Interviewer: The target is a GntR family transcriptional regulator from Bacillales, with this sequence: MPLPIHLAVDSPIPIYRQITDQLQELILSGILPQGTSLPSIRILAKELGCSVITTRRAYQDLEVAGLIQTRQGLGTFVANVNQEKQDSHRLSTVEKDLRKTIESSFRMGVSESTLTTLFTQVLQQVKTESSKQGGSSDE

The starting design is a 69-residue minibinder: SNAEAIAALYEAVAEVVDRMFRVLVRIRRAIRRYGPDSPIGRRLRRIYRRLRRLYDFLGRFFDRWFSRQ

A model of the two together, with the target as the first chain:
């Protein structure tokens, strides 16, 4: 299956960085677990329609960051990224989204007490909805 | 130093490659918009093929060259 990478040519972010950032997110979020085989730089370049120099740059940066490993003759694989690092990344992502929401709420004039009440209510609602829709349908 | 000159060249090549890719995608979008068999679509397809060949050549050439550094 092709990697779910989307290149935004109207973005000022370099193409190789877009590739690196998206693969890093997939790896650190656990969507691509340790040992997952990744396409070669040539196959990835063909899939994305870009140059091998671009995909090689992206893979080099990921390898320097310890997120992927290339094994001569065997290919490129997602590296052993420990659970603590993955959990830390997940929490950082949630914190970032919460910060944005809280800042926006304050700009709209929502008080801290109102926001706390809303958070508790929404949290409880989502937990209830998840319990109804989690797992297999066995009713 | 020699290492600094090589690094500067790599960054310049990377920027050119990035810009050429963006141009290629924009030409392909234009071909779809005008129709590939229209008069302007046929001209754009010729331009695309020439630029694509150059892009692929530069990518392979510099990828090989930088791999030896």
């Amino acid at each position: 299956m092709p990697l779910p990478i989307h290149l935004a040519v109207d973005s000022p972010i370099p193409i190789y960085r877009q590739i690196t950032d998206q693969l890093q997110e997939l790896i650190l979020s656990g969507i691509l677990p340790q040992g997952t085989s990744l396409p070669s730089i040539r196959i990835l370049a063909k899939e994305l329609g870009c140059s091998v120099i671009t995909t090689r740059r992206a893979y080099q940066d990921l390898e320097v960051a310890g997120l992927i490993q290339t094994r001569q003759g065997l290919g490129t694989f997602v590296a052993n990224v420990n659970q603590e690092k993955q959990d830390s990344h997940r929490l950082s992502t949630v914190e970032k989204d919460l910060r944005k929401t809280i800042e926006s709420s304050f700009r709209m004039g929502v008080s801290e007490s109102t926001l706390t009440t809303l958070f508790t209510q929404v949290l409880q609602q989502v937990k209830t909805e998840s319990s109804k829709q989690g797992g297999s349908s066995d009713e | 130093s020699n290492a600094e000159a090589i690094a500067a060249l790599y960054e310049a090549v990377a920027e050119v490659v990035d810009r050429m890719f963006r141009v290629l995608v924009r030409i392909r979008r234009a071909i779809r918009r005008y129709g590939p068999d229209s008069p302007i679509g046929r001209r754009l397809r010729r331009i695309y093929r020439r630029l694509r060949r150059l892009y692929d050549f530069l990518g392979r050439f510099f990828d090989r060259w930088f791999s030896r550094q």

Where do they meet?

Designer: Two binder helices lie across a site that includes the target's loops at Leu7 to Pro14 and Gly49 to Ser51, along with helical residues such as Ile15, Arg42, Val52, Ile53, Arg56 and Arg57. All structures and binding outcomes here are computed, not measured.

Interviewer: With binder Arg22 to His, does the variant hold onto the target as well as the start?

Designer: No, it is predicted to hold less well. Arg22, on the first helix, hydrogen-bonds to the backbone of target Val9, Ser11 and Ile13. Histidine probably cannot span that loop, though the variant has no reliable pose to check.

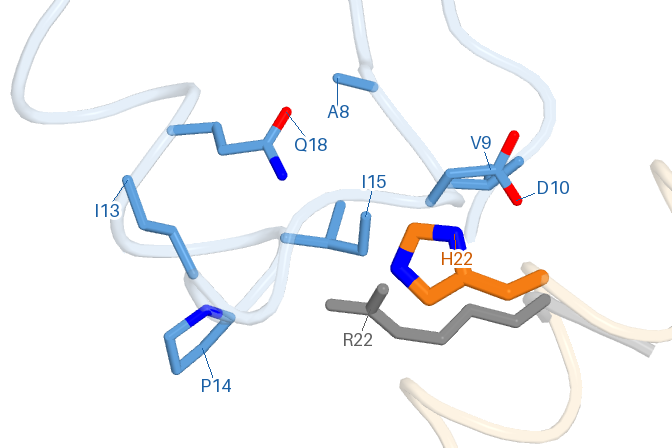
Arg22 to His laid onto the earlier design's pose, with the old side chain gray, the new one orange, and target residues including Val9 and Ile13 blue. These views use one predicted model apiece and draw its polar contacts as dashes; the text follows the consensus of the predictions, so the two can differ.

Interviewer: Binder Arg29 to Ala: gain, loss, or wash?

Designer: A predicted loss. This first-helix arginine forms a salt bridge with target Asp10. The variant's placement is uncertain, but alanine has no charge to offer, which may explain the drop.

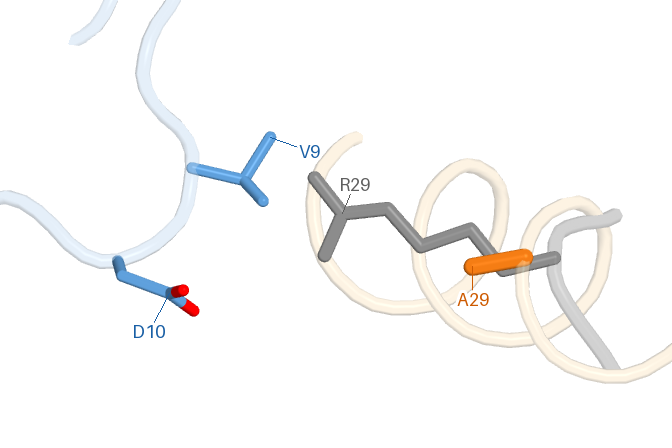
Arg29 to Ala, with target Val9 and Asp10.

Interviewer: Does binder Asp63 to Tyr give better affinity?

Designer: Yes, better predicted affinity. On the second helix, Asp63 rests against target Val52 and Arg56 and pairs with the arginine's charge. Tyrosine keeps both neighbours, trading the salt bridge for a backbone hydrogen bond with Arg56, while binder Tyr10 gains a hydrogen bond to target Gln60. The ring's broader surface may outweigh the lost charge. This becomes the best design so far.

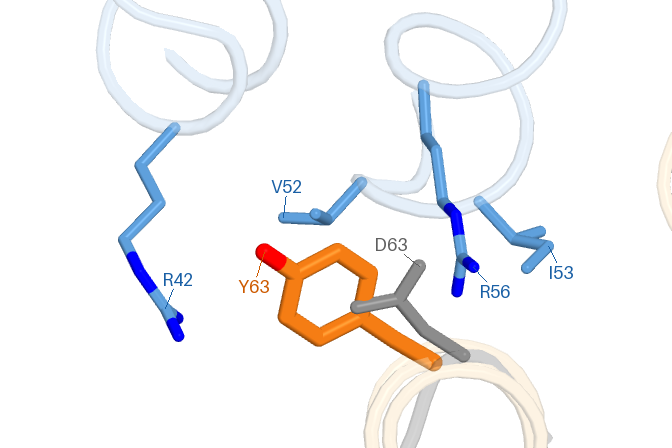
Asp63 to Tyr, with target Val52 and Arg56.

Interviewer: What does binder Tyr55 to Asn do to complex formation?

Designer: It is predicted to be strongly disfavoured. Tyr55, on the second helix, lies against target Cys50 and Ser51 and hydrogen-bonds to the Ser51 backbone. No dependable pose emerges with asparagine, which is probably too short to do both jobs.

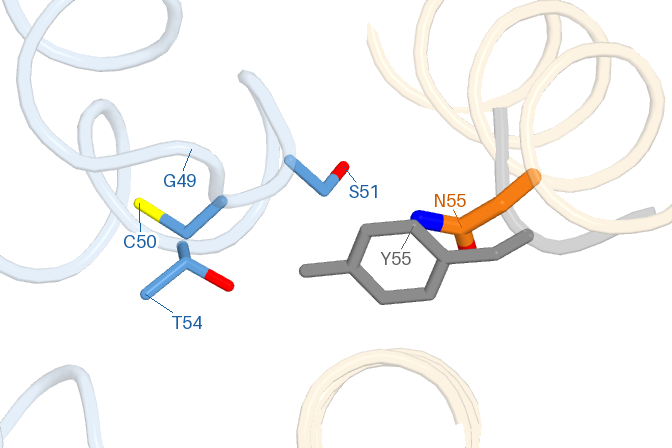
Tyr55 to Asn, with target Cys50 and Ser51.

Interviewer: Does the binder hold on as well with Val17 to Lys?

Designer: No, its predicted hold is far weaker. Val17, on the first helix, makes a hydrophobic contact with target Ile53. The variant cannot be placed with confidence, but burying a long, charged side chain there is likely costly.

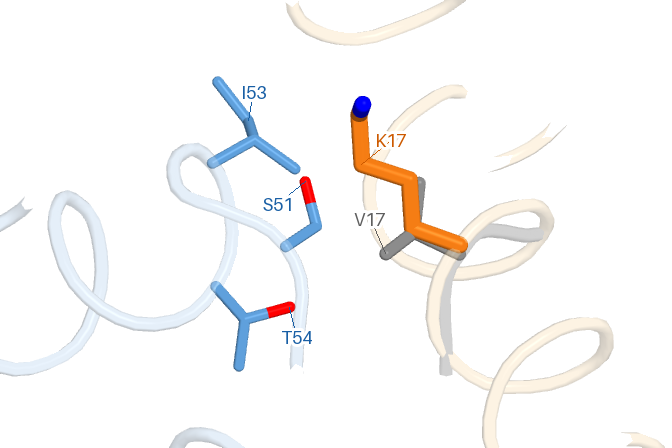
Val17 to Lys laid onto the earlier design's pose, with target Ser51, Ile53 and Thr54.

Interviewer: Is binder Tyr10 to Leu a gain, a loss, or a wash?

Designer: A computed loss. From the first helix, Tyr10 leans on target Ile53 and Arg57 and hydrogen-bonds to Gln60. Leucine makes no lasting contact, suggesting that the ring's reach and hydroxyl matter.

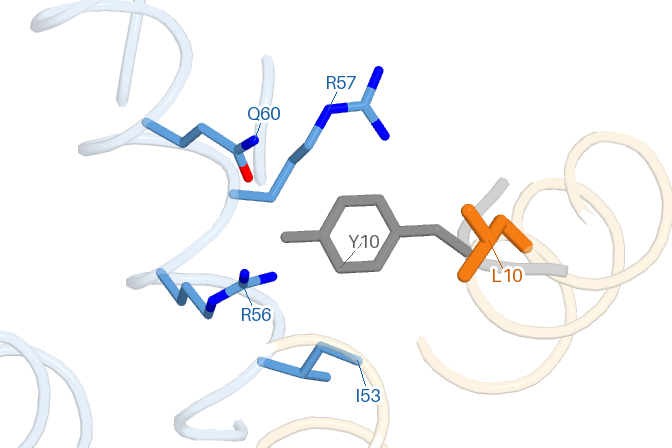
Tyr10 to Leu, with target Ile53, Arg57 and Gln60.

Interviewer: Does binder Arg60 to Glu beat the best design so far on affinity?

Designer: Yes, predicted affinity improves. Arg60, on the second helix, has no consistent partner, whereas glutamate forms a salt bridge with target Arg42. Reversing the charge appears to suit this basic spot, and Glu60 is carried forward alongside Tyr63.

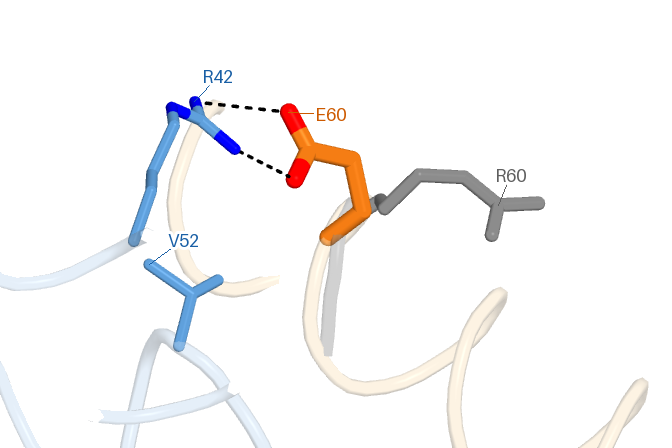
Arg60 to Glu, with target Arg42 and Val52.

Interviewer: How does binder Val17 to Thr affect complex formation?

Designer: It is predicted to be about unchanged. Threonine sits against target Ile53 as valine does, and binder Val13 picks up contact with Ile53 as binder Tyr10 loses it. A small branched shape seems sufficient, even with a hydroxyl. Val17 stays.

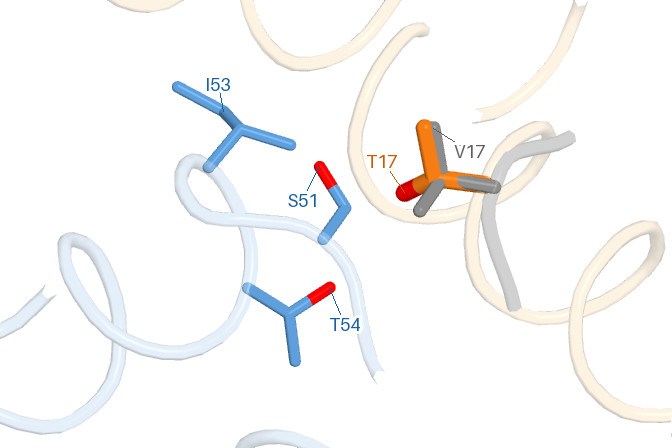
Val17 to Thr, with target Ser51, Ile53 and Thr54.

Interviewer: With Glu60 to Asp, does the binder keep its hold?

Designer: It is expected to hold less well. The salt bridge to target Arg42 disappears, and nothing replaces it. Aspartate has the same charge but is one carbon shorter, so reach is the likely problem.

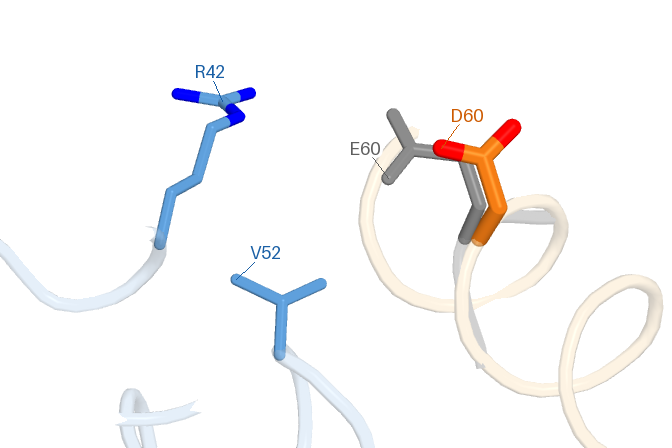
Glu60 to Asp, with target Arg42 and Val52.

Interviewer: A quick check on binder Phe62 to Ile: gain, loss, or wash?

Designer: A predicted loss. Phe62, on the second helix, only grazes target Ile53, and isoleucine actually makes fuller contact, so local packing does not explain the result. Binder Tyr10 loses its hydrogen bond to target Gln60, which might reflect a shift in how the helices sit.

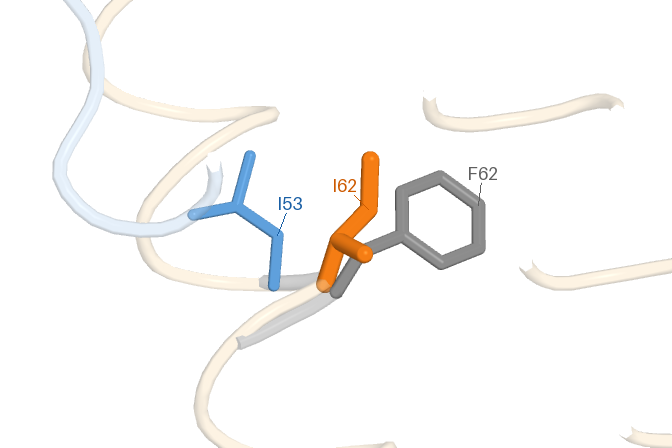
Phe62 to Ile, with target Ile53.

Interviewer: Does binder Ser67 to Asp improve affinity?

Designer: No, modelled affinity is about equal. In the best design so far, Ser67 hydrogen-bonds to target Arg56 from the end of the second helix. Aspartate merely brushes that arginine, forming no salt bridge despite its opposite charge. Ser67 stays.

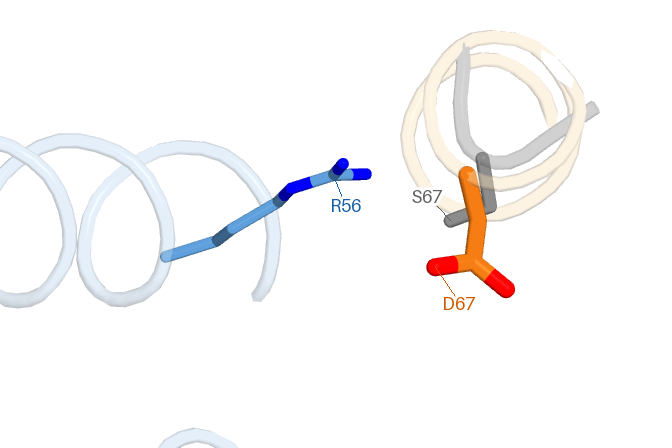
Ser67 to Asp, with target Arg56.

Interviewer: What is the forecast for complex formation with binder Asp18 to Glu?

Designer: It is predicted to be disfavoured. Asp18, on the first helix, nestles against target Pro14 and Ile15 and hydrogen-bonds to the Ile15 backbone. Glutamate keeps all that and adds a bond to the backbone of target Tyr16, so the contacts don't account for the drop. The longer chain may fit only with strain.

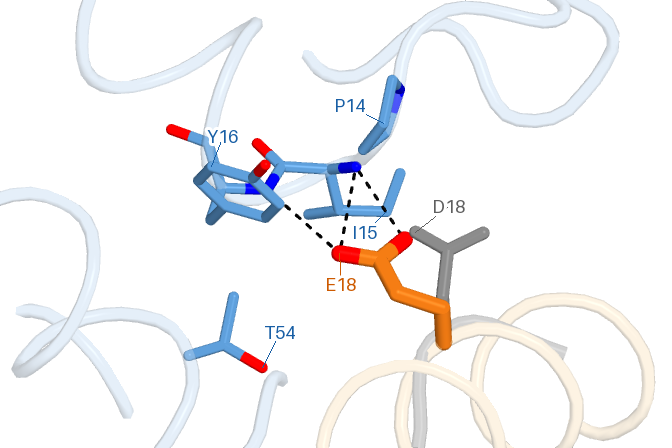
Asp18 to Glu, with target Pro14, Ile15 and Tyr16.

Interviewer: Does the binder hold on as well after Gly59 to Arg?

Designer: No, it is predicted to hold far less well. Gly59, on the second helix, lightly touches target Ser51, Val52 and Ile53. Arginine yields no trustworthy pose, probably because this close approach leaves no room for it.

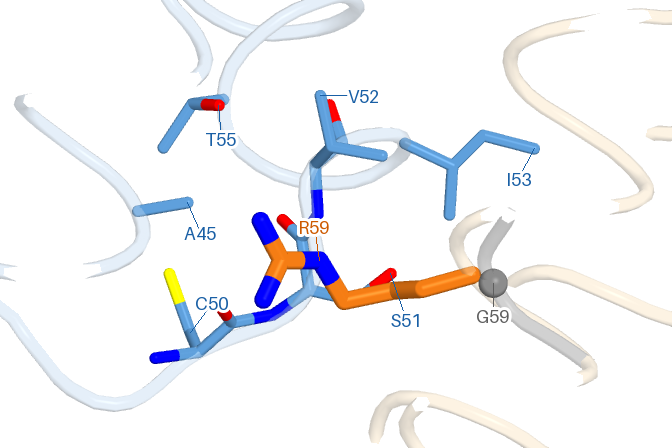
Gly59 to Arg laid onto the earlier design's pose, with target Ser51, Val52 and Ile53.

Interviewer: Binder Ser67 to Thr: gain, loss, or wash?

Designer: A predicted wash, so serine stays. Its hydrogen bond to target Arg56 gives way to a glancing contact, and binder Tyr63 loses its backbone hydrogen bond with that residue too. Neither bond seems to contribute much.

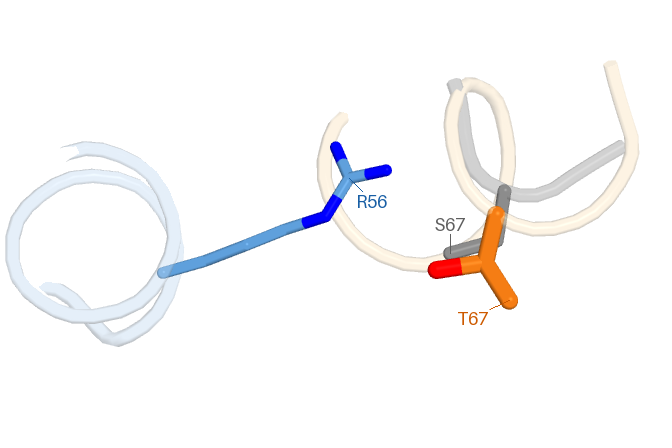
Ser67 to Thr, with target Arg56.

Interviewer: Is affinity better with binder Phe21 to Leu?

Designer: No, predicted affinity is poorer. From the first helix, Phe21 spans target Leu7, Val9, Ile15, Gly49 and Cys50, while leucine reaches only Ile15 and Cys50. Hydrogen bonds also vanish between binder Tyr10 and target Gln60, and between binder Arg26 and the target's Val9 backbone. This largely hydrophobic pocket appears to need the ring's breadth.

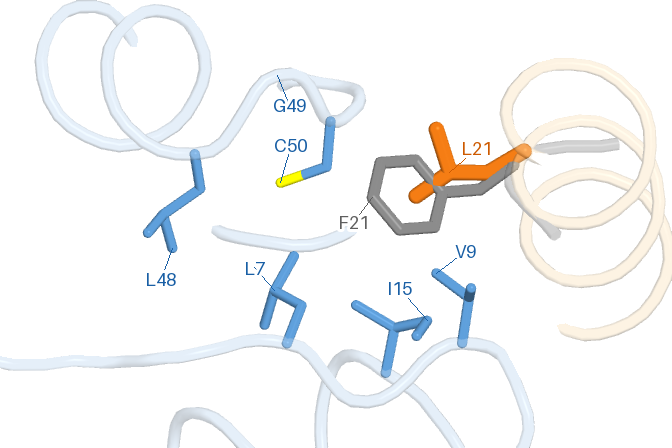
Phe21 to Leu, with target Leu7, Val9, Ile15, Gly49 and Cys50.

Interviewer: How does complex formation fare with binder Gly59 to Met?

Designer: It is predicted to be strongly disfavoured. Where glycine skims target Ser51 to Ile53, methionine leaves the binder without a clear placement. Since this neutral side chain fares badly too, as arginine does, bulk is the likelier cause than charge.

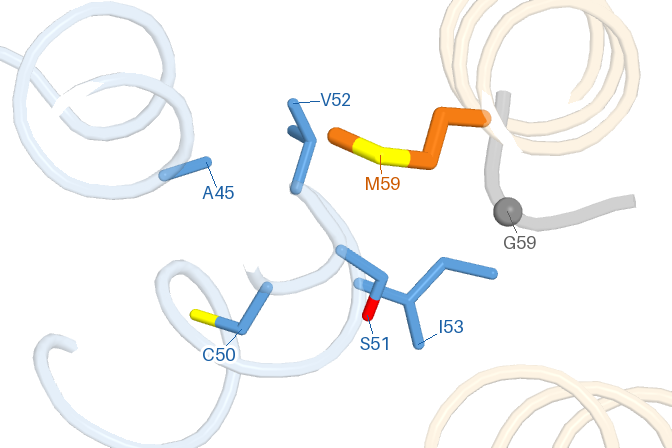
Gly59 to Met, with target Ser51, Val52 and Ile53.

Interviewer: Does the binder still hold on as well with Arg26 to Lys?

Designer: Yes, about as well in the predictions. Arg26, on the first helix, hydrogen-bonds to the target's Val9 backbone and forms a salt bridge with Asp10. Lysine only brushes Asp10. Binder Arg22 and Arg29 may secure this loop well enough already. Arg26 stays.

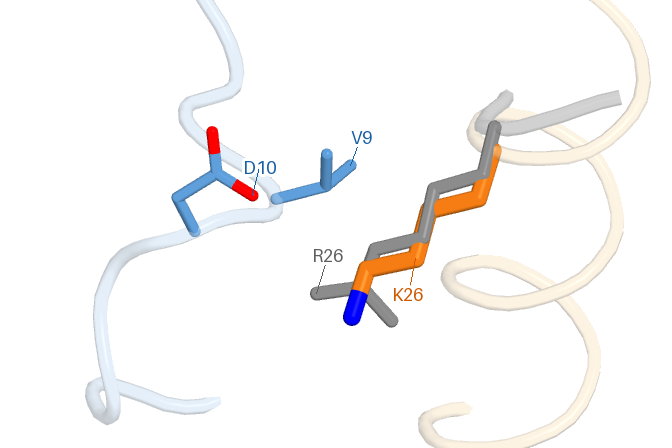
Arg26 to Lys, with target Val9 and Asp10.

Interviewer: Binder Ala14 to Leu: gain, loss, or wash?

Designer: A predicted gain, and the swap is kept. Ala14, on the first helix, scarcely reaches target Arg57. Leucine settles against both Ile53 and Arg57, probably filling spare room between the isoleucine and the arginine's hydrocarbon stem.

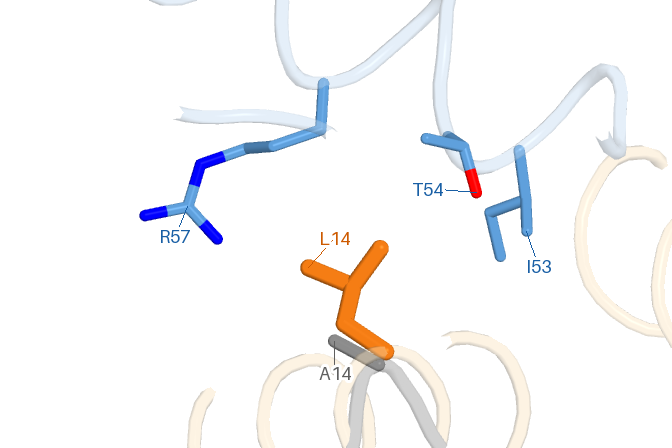
Ala14 to Leu, with target Ile53, Thr54 and Arg57.

Interviewer: Which design is best overall?

Designer: The one combining Asp63 to Tyr, Arg60 to Glu and Ala14 to Leu. It is predicted to bind far better than the start, with a confidently modelled interface. Its sequence is: SNAEAIAALYEAVLEVVDRMFRVLVRIRRAIRRYGPDSPIGRRLRRIYRRLRRLYDFLGEFFYRWFSRQ

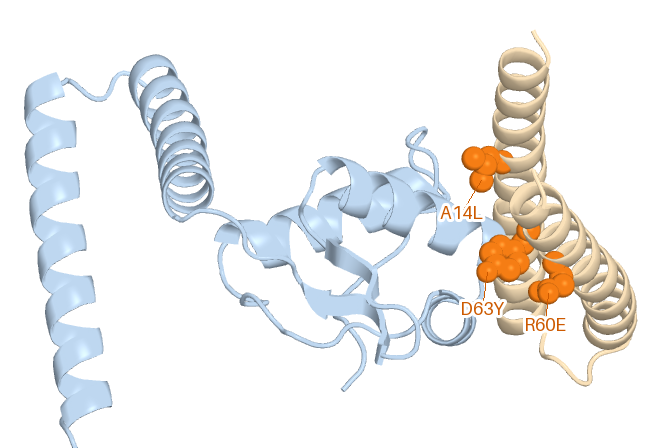
The whole final complex, with the target pale blue, the binder pale orange, and side chains that differ from the start as orange spheres.

Interviewer: So what does this target want from a binder?

Designer: Along the target's loops, the predictions favour aromatic rings at binder positions 21 and 55, a short acid at 18, and arginines at 22 and 29 to meet the target's backbone and Asp10. Around target Val52, Ile53, Arg56 and Arg57, they favour broad packing from binder Tyr10, Leu14 and Tyr63, with a small branched residue at 17. Binder position 60 does best with an acid long enough to reach target Arg42, and 62 prefers phenylalanine to isoleucine. Positions 26 and 67 tolerate the swaps tried.

The predictions argue most strongly against bulk at binder Gly59, lysine at 17, and trading the Tyr55 ring for a short polar side chain.